# Shaping a nanobody to a DUF7768 domain-containing protein

The nanobody covers a helical surface of its target, a DUF7768 domain-containing protein, where aromatic and aliphatic side chains lie among charged ones. All structures and outcomes here are computed, and none has been checked by experiment.

Target: MKKVFVCSPYRGNIEKNTKRAVFAARVICNCGYIPVVPHLYFTQFLNDEDQFERIRGIEYGIELMKECDQLWLLGPEISKGMEYELEIAKEIRIPVILYDEELRRLNPKTLVLDERVDDRFLSIIKGLNCE

Starting nanobody: QVQLVETGGGLVQAGGSLRLSCVASGGTSSIRSMGWFRQAPGKERDFVAGIVIRRGDTYYQDSVKGRFTISRDNAKNTVYLQMNSLKPEDTAVYYCKASSKFFSFYERDDGVWGRGTLVTVSS

Modelled complex:
Amino acid sequence: MKKVFVCSPYRGNIEKNTKRAVFAARVICNCGYIPVVPHLYFTQFLNDEDQFERIRGIEYGIELMKECDQLWLLGPEISKGMEYELEIAKEIRIPVILYDEELRRLNPKTLVLDERVDDRFLSIIKGLNCE
Amino acid sequence: QVQLVETGGGLVQAGGSLRLSCVASGGTSSIRSMGWFRQAPGKERDFVAGIVIRRGDTYYQDSVKGRFTISRDNAKNTVYLQMNSLKPEDTAVYYCKASSKFFSFYERDDGVWGRGTLVTVSS
């Protein structure tokens, strides 16, 4: 059974970010896949306000990502924690699906012309194995 | 196969400054982070400061924040620890650590160690 890693922001508007991640997880379940959503899990027992506990959570999420078959990038906002995850995603060549703010799939072939993303997003995703 | 050599330790009076250097050689392309730990007699080897090599992000133990600065010279595969406002409690052997992980904050976390350099802060 496929495991899908959800790469999405947590800090900032935590309520909105959590609801968005939960919705993405439900969509993954409806596809017949297993959602792996680190910030829905690790924030239950690691204090995100503690720099070392937050970083431990990021490292744990990266280890889980190595066991996943696919990564869903919930953009266009990309946090610092997500950038660490995406650096490893580039290295291991995990297949990546890009999503916009409304959780609609972005097309990598026309992304340069897509007004939903900016130059920072384009720079960060460079080298990902996007589908 | 990564090798680390620390330099810059010595004897300094309280309130003084020292700059430690750690030169990495061997398979350095695998290094994601480097950092400094210290071990006082009878104590565990504790994290002091760390840097994520490609991103430049830095992290500090609370007790040294504002006094110590970690930095990197990518061209020389070298990491520095500038230690200012030194206190007798900073007396320790300082170890450089290199890791293939972004973060290596505990002695038992993955990494390769240097041999250490002694810093003595006299009152």
């Amino acid at each position: 059974m496929k495991k899908v890693f959800v790469c999405s922001p947590y800090r900032g508007n935590i309520e909105k970010n959590t609801k968005r991640a939960v919705f993405a997880a439900r969509v993954i379940c409806n596809c017949g896949y297993i959602p792996v959503v680190p910030h829905l899990y690790f924030t239950q027992f690691l204090n995100d306000e503690d720099q070392f506990e937050r970083i431990r959570g990021i490292e744990y999420g990266i280890e889980l990502m190595k066991e996943c078959d696919q990564l869903w990038l919930l953009g266009p906002e990309i946090s610092k924690g997500m950038e660490y995850e995406l650096e490893i995603a580039k290295e291991i060549r995990i297949p990546v699906i890009l999503y916009d703010e409304e959780l609609r799939r972005l097309n990598p072939k026309t992304l340069v012309l897509d007004e939903r993303v900016d130059d920072r997003f384009l720079s960060i995703i460079k080298g990902l194995n996007c589908e | 196969q990564v090798q680390l050599v620390e330099t810059g330790g010595g004897l300094v009076q309280a309130g003084g400054s020292l700059r430690l250097s750690c030169v990495a050689s061997g398979g350095t392309s695998s290094i994601r982070s480097m950092g400094w730990f210290r071990q006082a007699p009878g104590k565990e080897r504790d994290f002091v400061a760390g840097i994520v090599i490609r991103r430049g992000d830095t992290y500090y133990q609370d007790s040294v924040k504002g006094r110590f600065t970690i930095s990197r010279d990518n061209a020389k595969n070298t990491v520095y620890l500038q230690m200012n406002s030194l206190k007798p409690e900073d007396t320790a052997v300082y170890y450089c650590k290199a890791s293939s992980k972004f973060f290596s904050f505990y002695e038992r976390d993955d990494g390769v160690w240097g041999r250490g350099t002694l810093v003595t802060v006299s009152s």

Numbering runs sequentially along each chain, without an antibody scheme. Each trial alters the working design, the best nanobody so far, and is compared with it.

## Trial 1

Q: What happens with D57N in CDR2 and F102R in CDR3?

A: The modelled interface deteriorates sharply, and no reliable pose emerges. In the working design, binder Asp57 forms a salt bridge with target Lys80 and a hydrogen bond with Tyr84, while binder Phe102 lies against target Ile62, Tyr84, Glu87 and Ile88. Losing either the charge or the ring could be responsible.

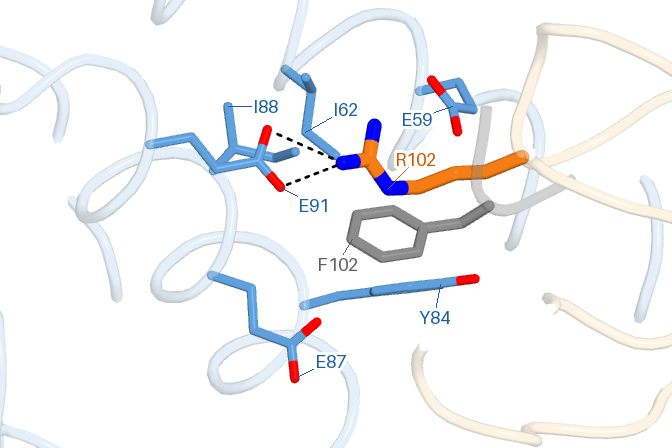
F102R is shown near target Ile62, Tyr84, Glu87 and Ile88, with the old side chain gray, the new one orange and target residues blue. Throughout, dashed lines are the polar contacts of just the one model drawn; a bond that most other predictions lack is treated as absent in the text.

## Trial 2

Q: How does F102H fare alone?

A: It comes out behind in the prediction. Histidine gains a hydrogen bond to target Glu87 but loses the Ile62 contact and the backbone hydrogen bond to Glu59. A smaller, more polar ring probably suits this largely nonpolar spot less well.

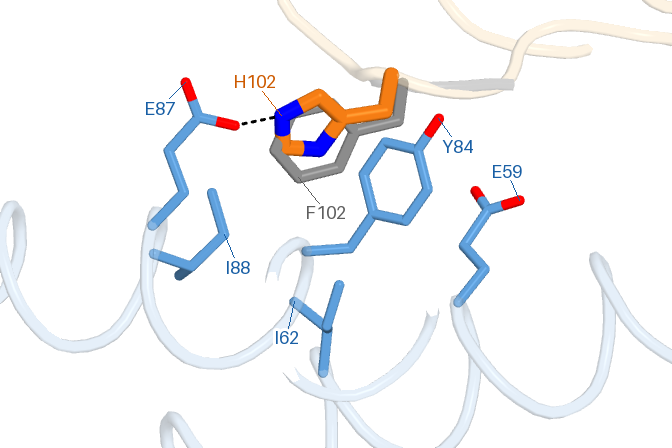
F102H is shown with target Glu59, Ile62, Tyr84, Glu87 and Ile88.

## Trial 3

Q: What about D57T with F105Y in CDR3?

A: The pair is predicted to be very harmful, leaving the nanobody's placement uncertain. Threonine cannot keep the salt bridge to target Lys80, and tyrosine adds a hydroxyl to a ring that touches target Phe52 and Ile55. Their effects cannot be separated here.

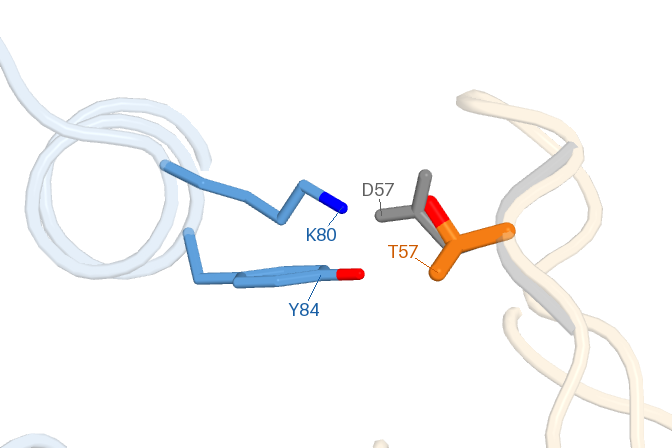
D57T is shown near target Lys80 and Tyr84, with the variant laid onto the earlier design's pose.

## Trial 4

Q: What does Y106R do in CDR3?

A: The modelled interface improves, and the change joins the working design. Tyrosine rested against target Arg56, whereas arginine places a like charge near it. That would ordinarily be unfavorable, so the contacts do not explain the gain.

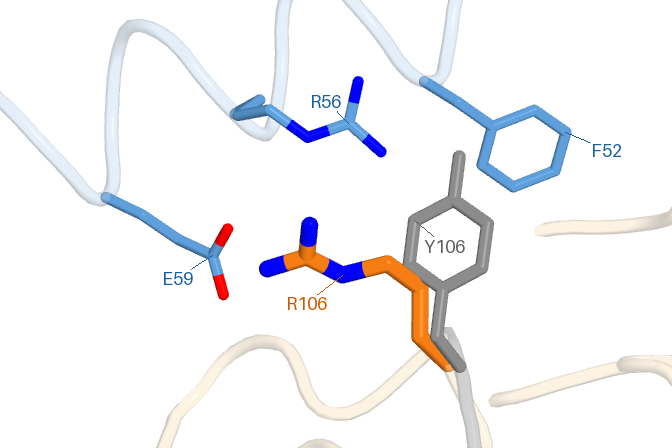
Y106R is shown with target Phe52, Arg56 and Glu59.

## Trial 5

Q: How do Y59Q in CDR2 and F102I fare together?

A: They fall far behind, with no dependable predicted pose. Binder Tyr59 touched target Gln51 and Ile55 and hydrogen-bonded to Tyr84. Both changes remove an aromatic ring, which may leave too little broad surface against the helices.

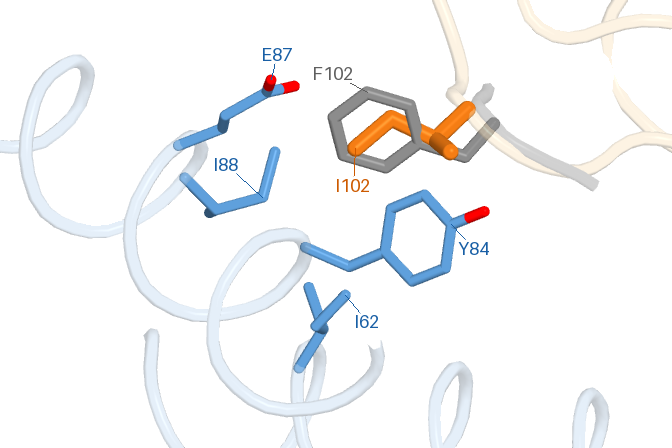
F102I is shown with target Ile62, Tyr84, Glu87 and Ile88.

## Trial 6

Q: What is the effect of F102W?

A: It is predicted to be harmful. Tryptophan still meets target Tyr84, Glu87 and Ile88, but no longer Ile62. The bulkier ring may sit less comfortably, suggesting that aromatic character alone is insufficient.

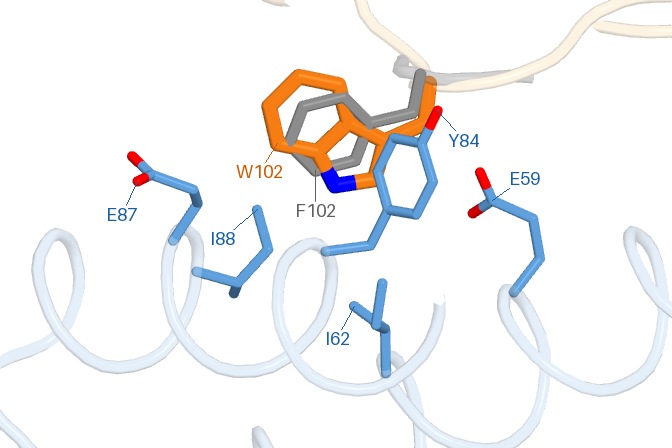
F102W is shown with target Ile62, Tyr84, Glu87 and Ile88.

## Trial 7

Q: What follows from R54K and R55W, both in CDR2?

A: The pair comes out ahead in the prediction and is carried forward. Binder Arg54 only grazed target Glu87, while lysine lies against it and forms a salt bridge, despite nearby Lys90. Trp55 gives up arginine's salt bridge to target Glu83 but covers Glu83, Tyr84 and Glu87. Either the new ion pair or the broad ring could help. Binder Phe102 loses touch with target Ile62, so that contact appears dispensable.

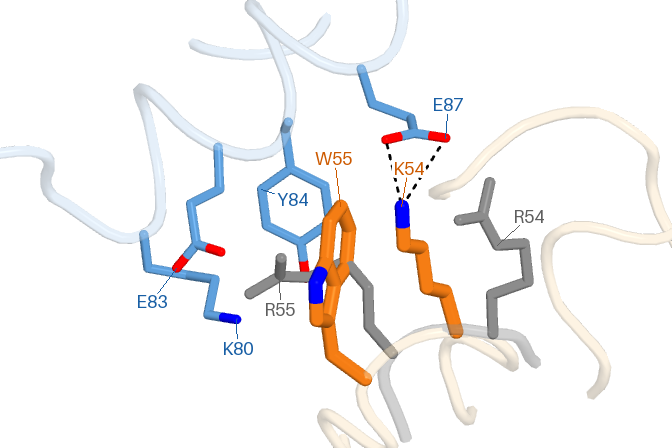
R55W and R54K are shown with target Glu83, Tyr84 and Glu87.

## Trial 8

Q: What does D57L do alone?

A: The modelled interface deteriorates badly. Leucine loses the salt bridge to target Lys80 and the hydrogen bond to Tyr84, which it now just brushes. Binder Val52 and Tyr59 also lose their links to Tyr84. Aspartate seems to anchor CDR2, which would fit the asparagine and threonine variants too.

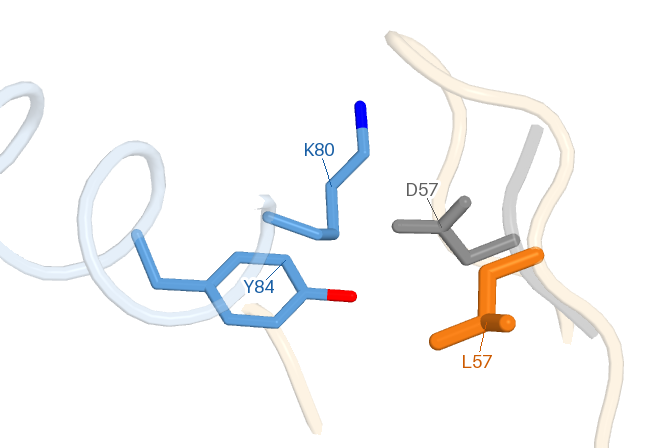
D57L is shown with target Lys80 and Tyr84.

## Trial 9

Q: What happens when F102Y accompanies F103L in CDR3?

A: The prediction puts the pair behind. Tyr102 gains hydrogen bonds and contacts with target Ile55 and Ile62, but leaves Glu87 and Ile88. Binder Phe103 spanned target Ile55, Ile58, Glu59 and Tyr84, whereas leucine reaches only Phe52 and Ile55. Either shift could account for the loss.

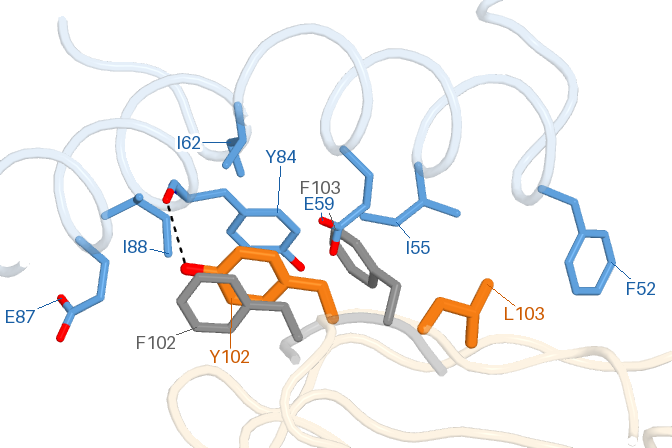
F102Y and F103L are shown with target Phe52, Ile55, Ile62, Tyr84 and Ile88.

## Trial 10

Q: How does Y59W combine with F105Y?

A: The pair is predicted to be harmless but no real help, so it is not kept. Trp59 exchanges the hydrogen bond to target Tyr84 for contact with Phe52. Tyr105 stays against target Phe52 and Ile55 and adds a hydrogen bond to Glu59. Gains and losses may cancel.

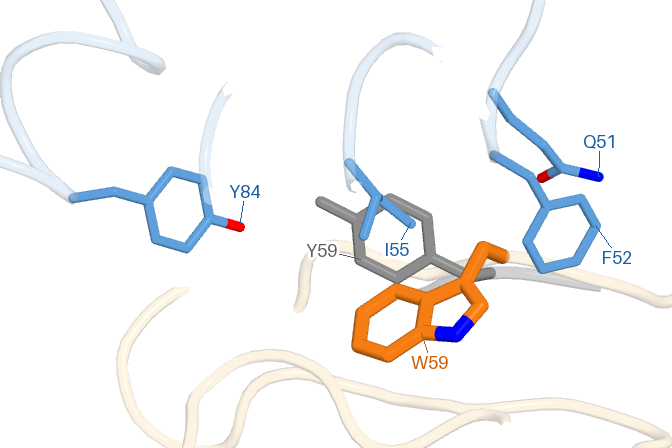
Y59W is shown with target Gln51, Phe52, Ile55 and Tyr84.

## Trial 11

Q: And R32K in CDR1 with F105Y?

A: The modelled interface improves, and both changes enter the working design. Lysine preserves the salt bridge to target Glu91, tyrosine preserves the contacts with Phe52 and Ile55, and binder Tyr59 loses its hydrogen bond to target Tyr84. Nothing here explains the gain or singles out either change.

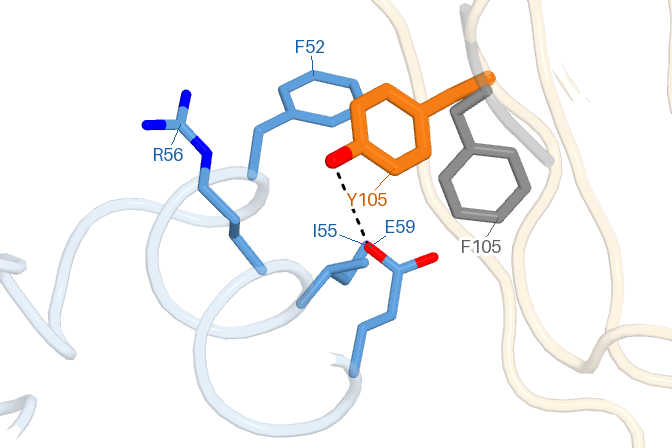
F105Y is shown with target Phe52, Ile55, Arg56 and Glu59.

## Trial 12

Q: What does F102R do by itself?

A: It lands far behind in the prediction. Arginine forms salt bridges with target Glu87 and Glu91 but abandons Tyr84 and Ile88, and binder Val52 and Lys54 lose contacts too. Charge pairing apparently cannot replace a well-fitted nonpolar ring here.

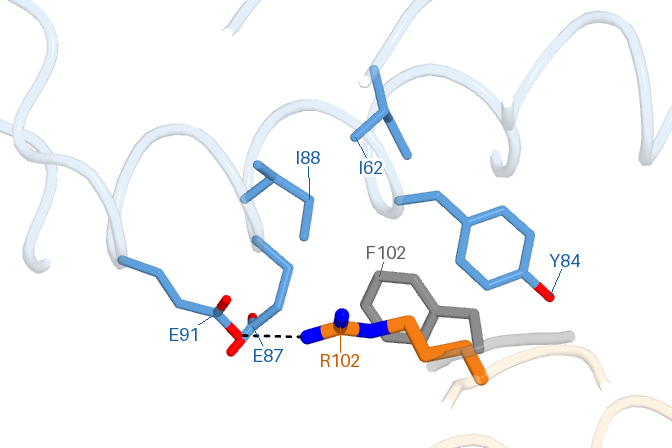
F102R is shown with target Tyr84, Glu87, Ile88 and Glu91.

## Trial 13

Q: What comes of W55Y with the reversal Y105F?

A: The combination is predicted to be harmful. Tyr55 keeps touching target Glu83 and Tyr84, but lacks tryptophan's hydrogen bond to Glu83 and its reach to Glu87. Phe105 has the same partners as tyrosine. The contacts point toward position 55, without isolating it.

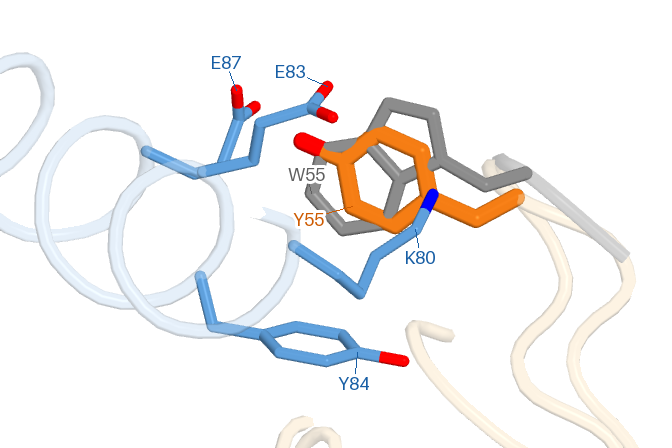
W55Y is shown with target Glu83, Tyr84 and Glu87.

## Trial 14

Q: How does Y59Q fare with F103Y?

A: The modelled interface deteriorates markedly. Gln59 loses contact with target Phe52, while Tyr103 keeps phenylalanine's partners and adds a hydrogen bond to Tyr84. The missing ring at 59 may be costly, or the hydroxyl at 103 may suit its greasy surroundings poorly.

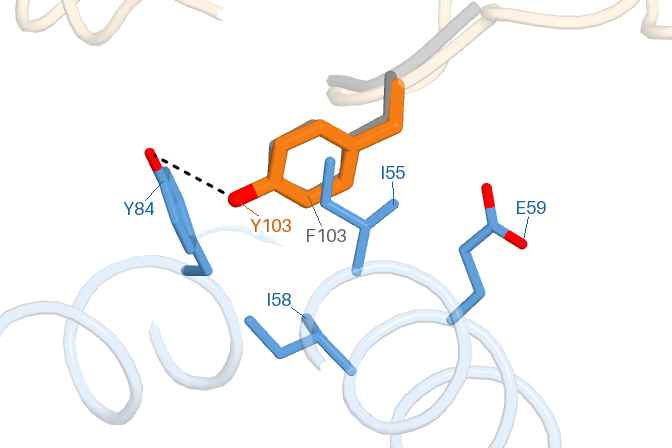
F103Y is shown with target Ile55, Ile58, Glu59 and Tyr84.

## Trial 15

Q: What is the effect of F103L alone?

A: This variant comes out behind in the prediction. Leucine touches target Phe52 and Ile55 but loses Ile58, Glu59 and Tyr84, while binder Tyr59 and Tyr105 slip off target Ile55. Leucine is hydrophobic, but probably too small to span this patch.

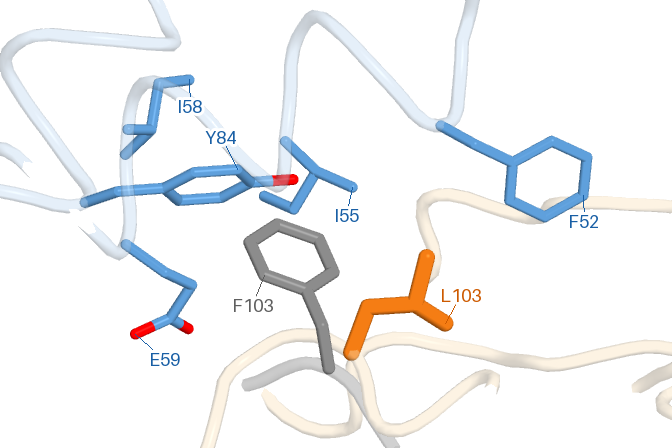
F103L is shown with target Phe52, Ile55, Ile58, Glu59 and Tyr84.

## Trial 16

Q: What happens with K54V and F102K?

A: They are predicted to be very harmful, and the model finds no trustworthy pose. Valine removes the salt bridge to target Glu87, while lysine brings a charge to where the ring met Tyr84 and Ile88. The latter echoes F102R, though both changes may contribute.

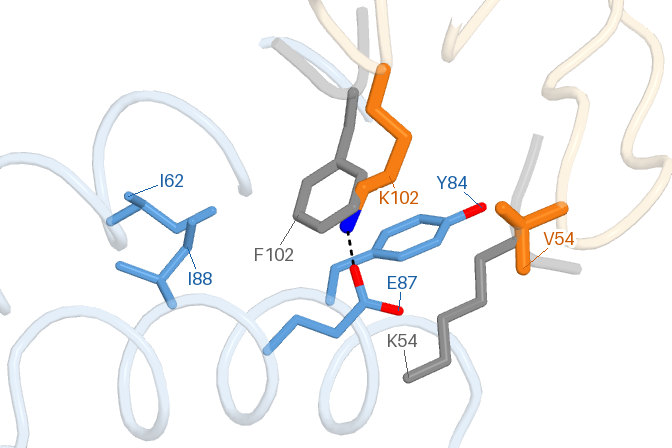
F102K and K54V are shown with target Ile62, Tyr84, Glu87 and Ile88.

## Trial 17

Q: What does V52T do in CDR2?

A: The modelled interface is essentially unchanged, and valine stays. Threonine has a similar branched shape and also rests against target Tyr84, so shape may matter more than polarity here.

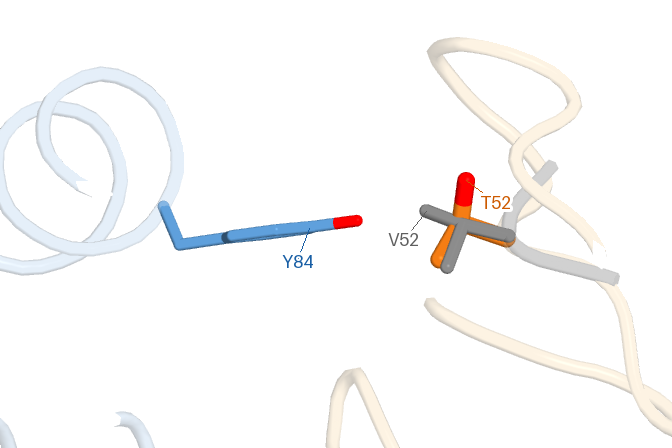
V52T is shown with target Tyr84.

## What this target wants from a binder

The best design carries R32K, R54K, R55W, F105Y and Y106R. Its interface is predicted with confidence and comes out far ahead of the starting one.

Final nanobody: QVQLVETGGGLVQAGGSLRLSCVASGGTSSIKSMGWFRQAPGKERDFVAGIVIKWGDTYYQDSVKGRFTISRDNAKNTVYLQMNSLKPEDTAVYYCKASSKFFSYRERDDGVWGRGTLVTVSS

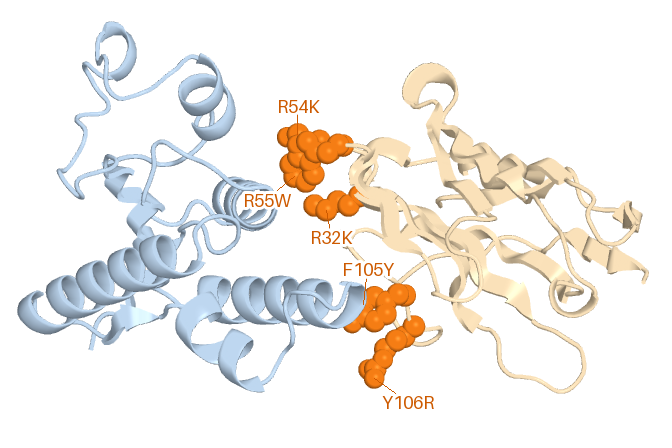
The final complex is shown with the target pale blue, the binder pale orange and side chains differing from the start as orange spheres.

The predictions favor an aromatic center. Binder Phe102 covers target Tyr84 and Ile88, and Phe103 spans Ile55, Ile58 and Tyr84. Rings at binder positions 59 and 105 meet target Phe52 and Ile55, with framework Phe47 also against Phe52. A small branched side chain serves at binder position 52.

Around that center, they favor binder Asp57 paired with target Lys80. The best design also sets binder Lys32 against target Glu91, Lys54 against Glu87, and Trp55 across Glu83 and Tyr84, though these changes are never tested singly. Binder Arg106 is favored for reasons that remain unclear.

The predictions argue against removing the negative charge at binder position 57, shrinking Phe103, or making position 102 charged, more polar or bulkier. Extra hydrogen bonds and salt bridges do not appear to repay the loss of a well-fitted ring.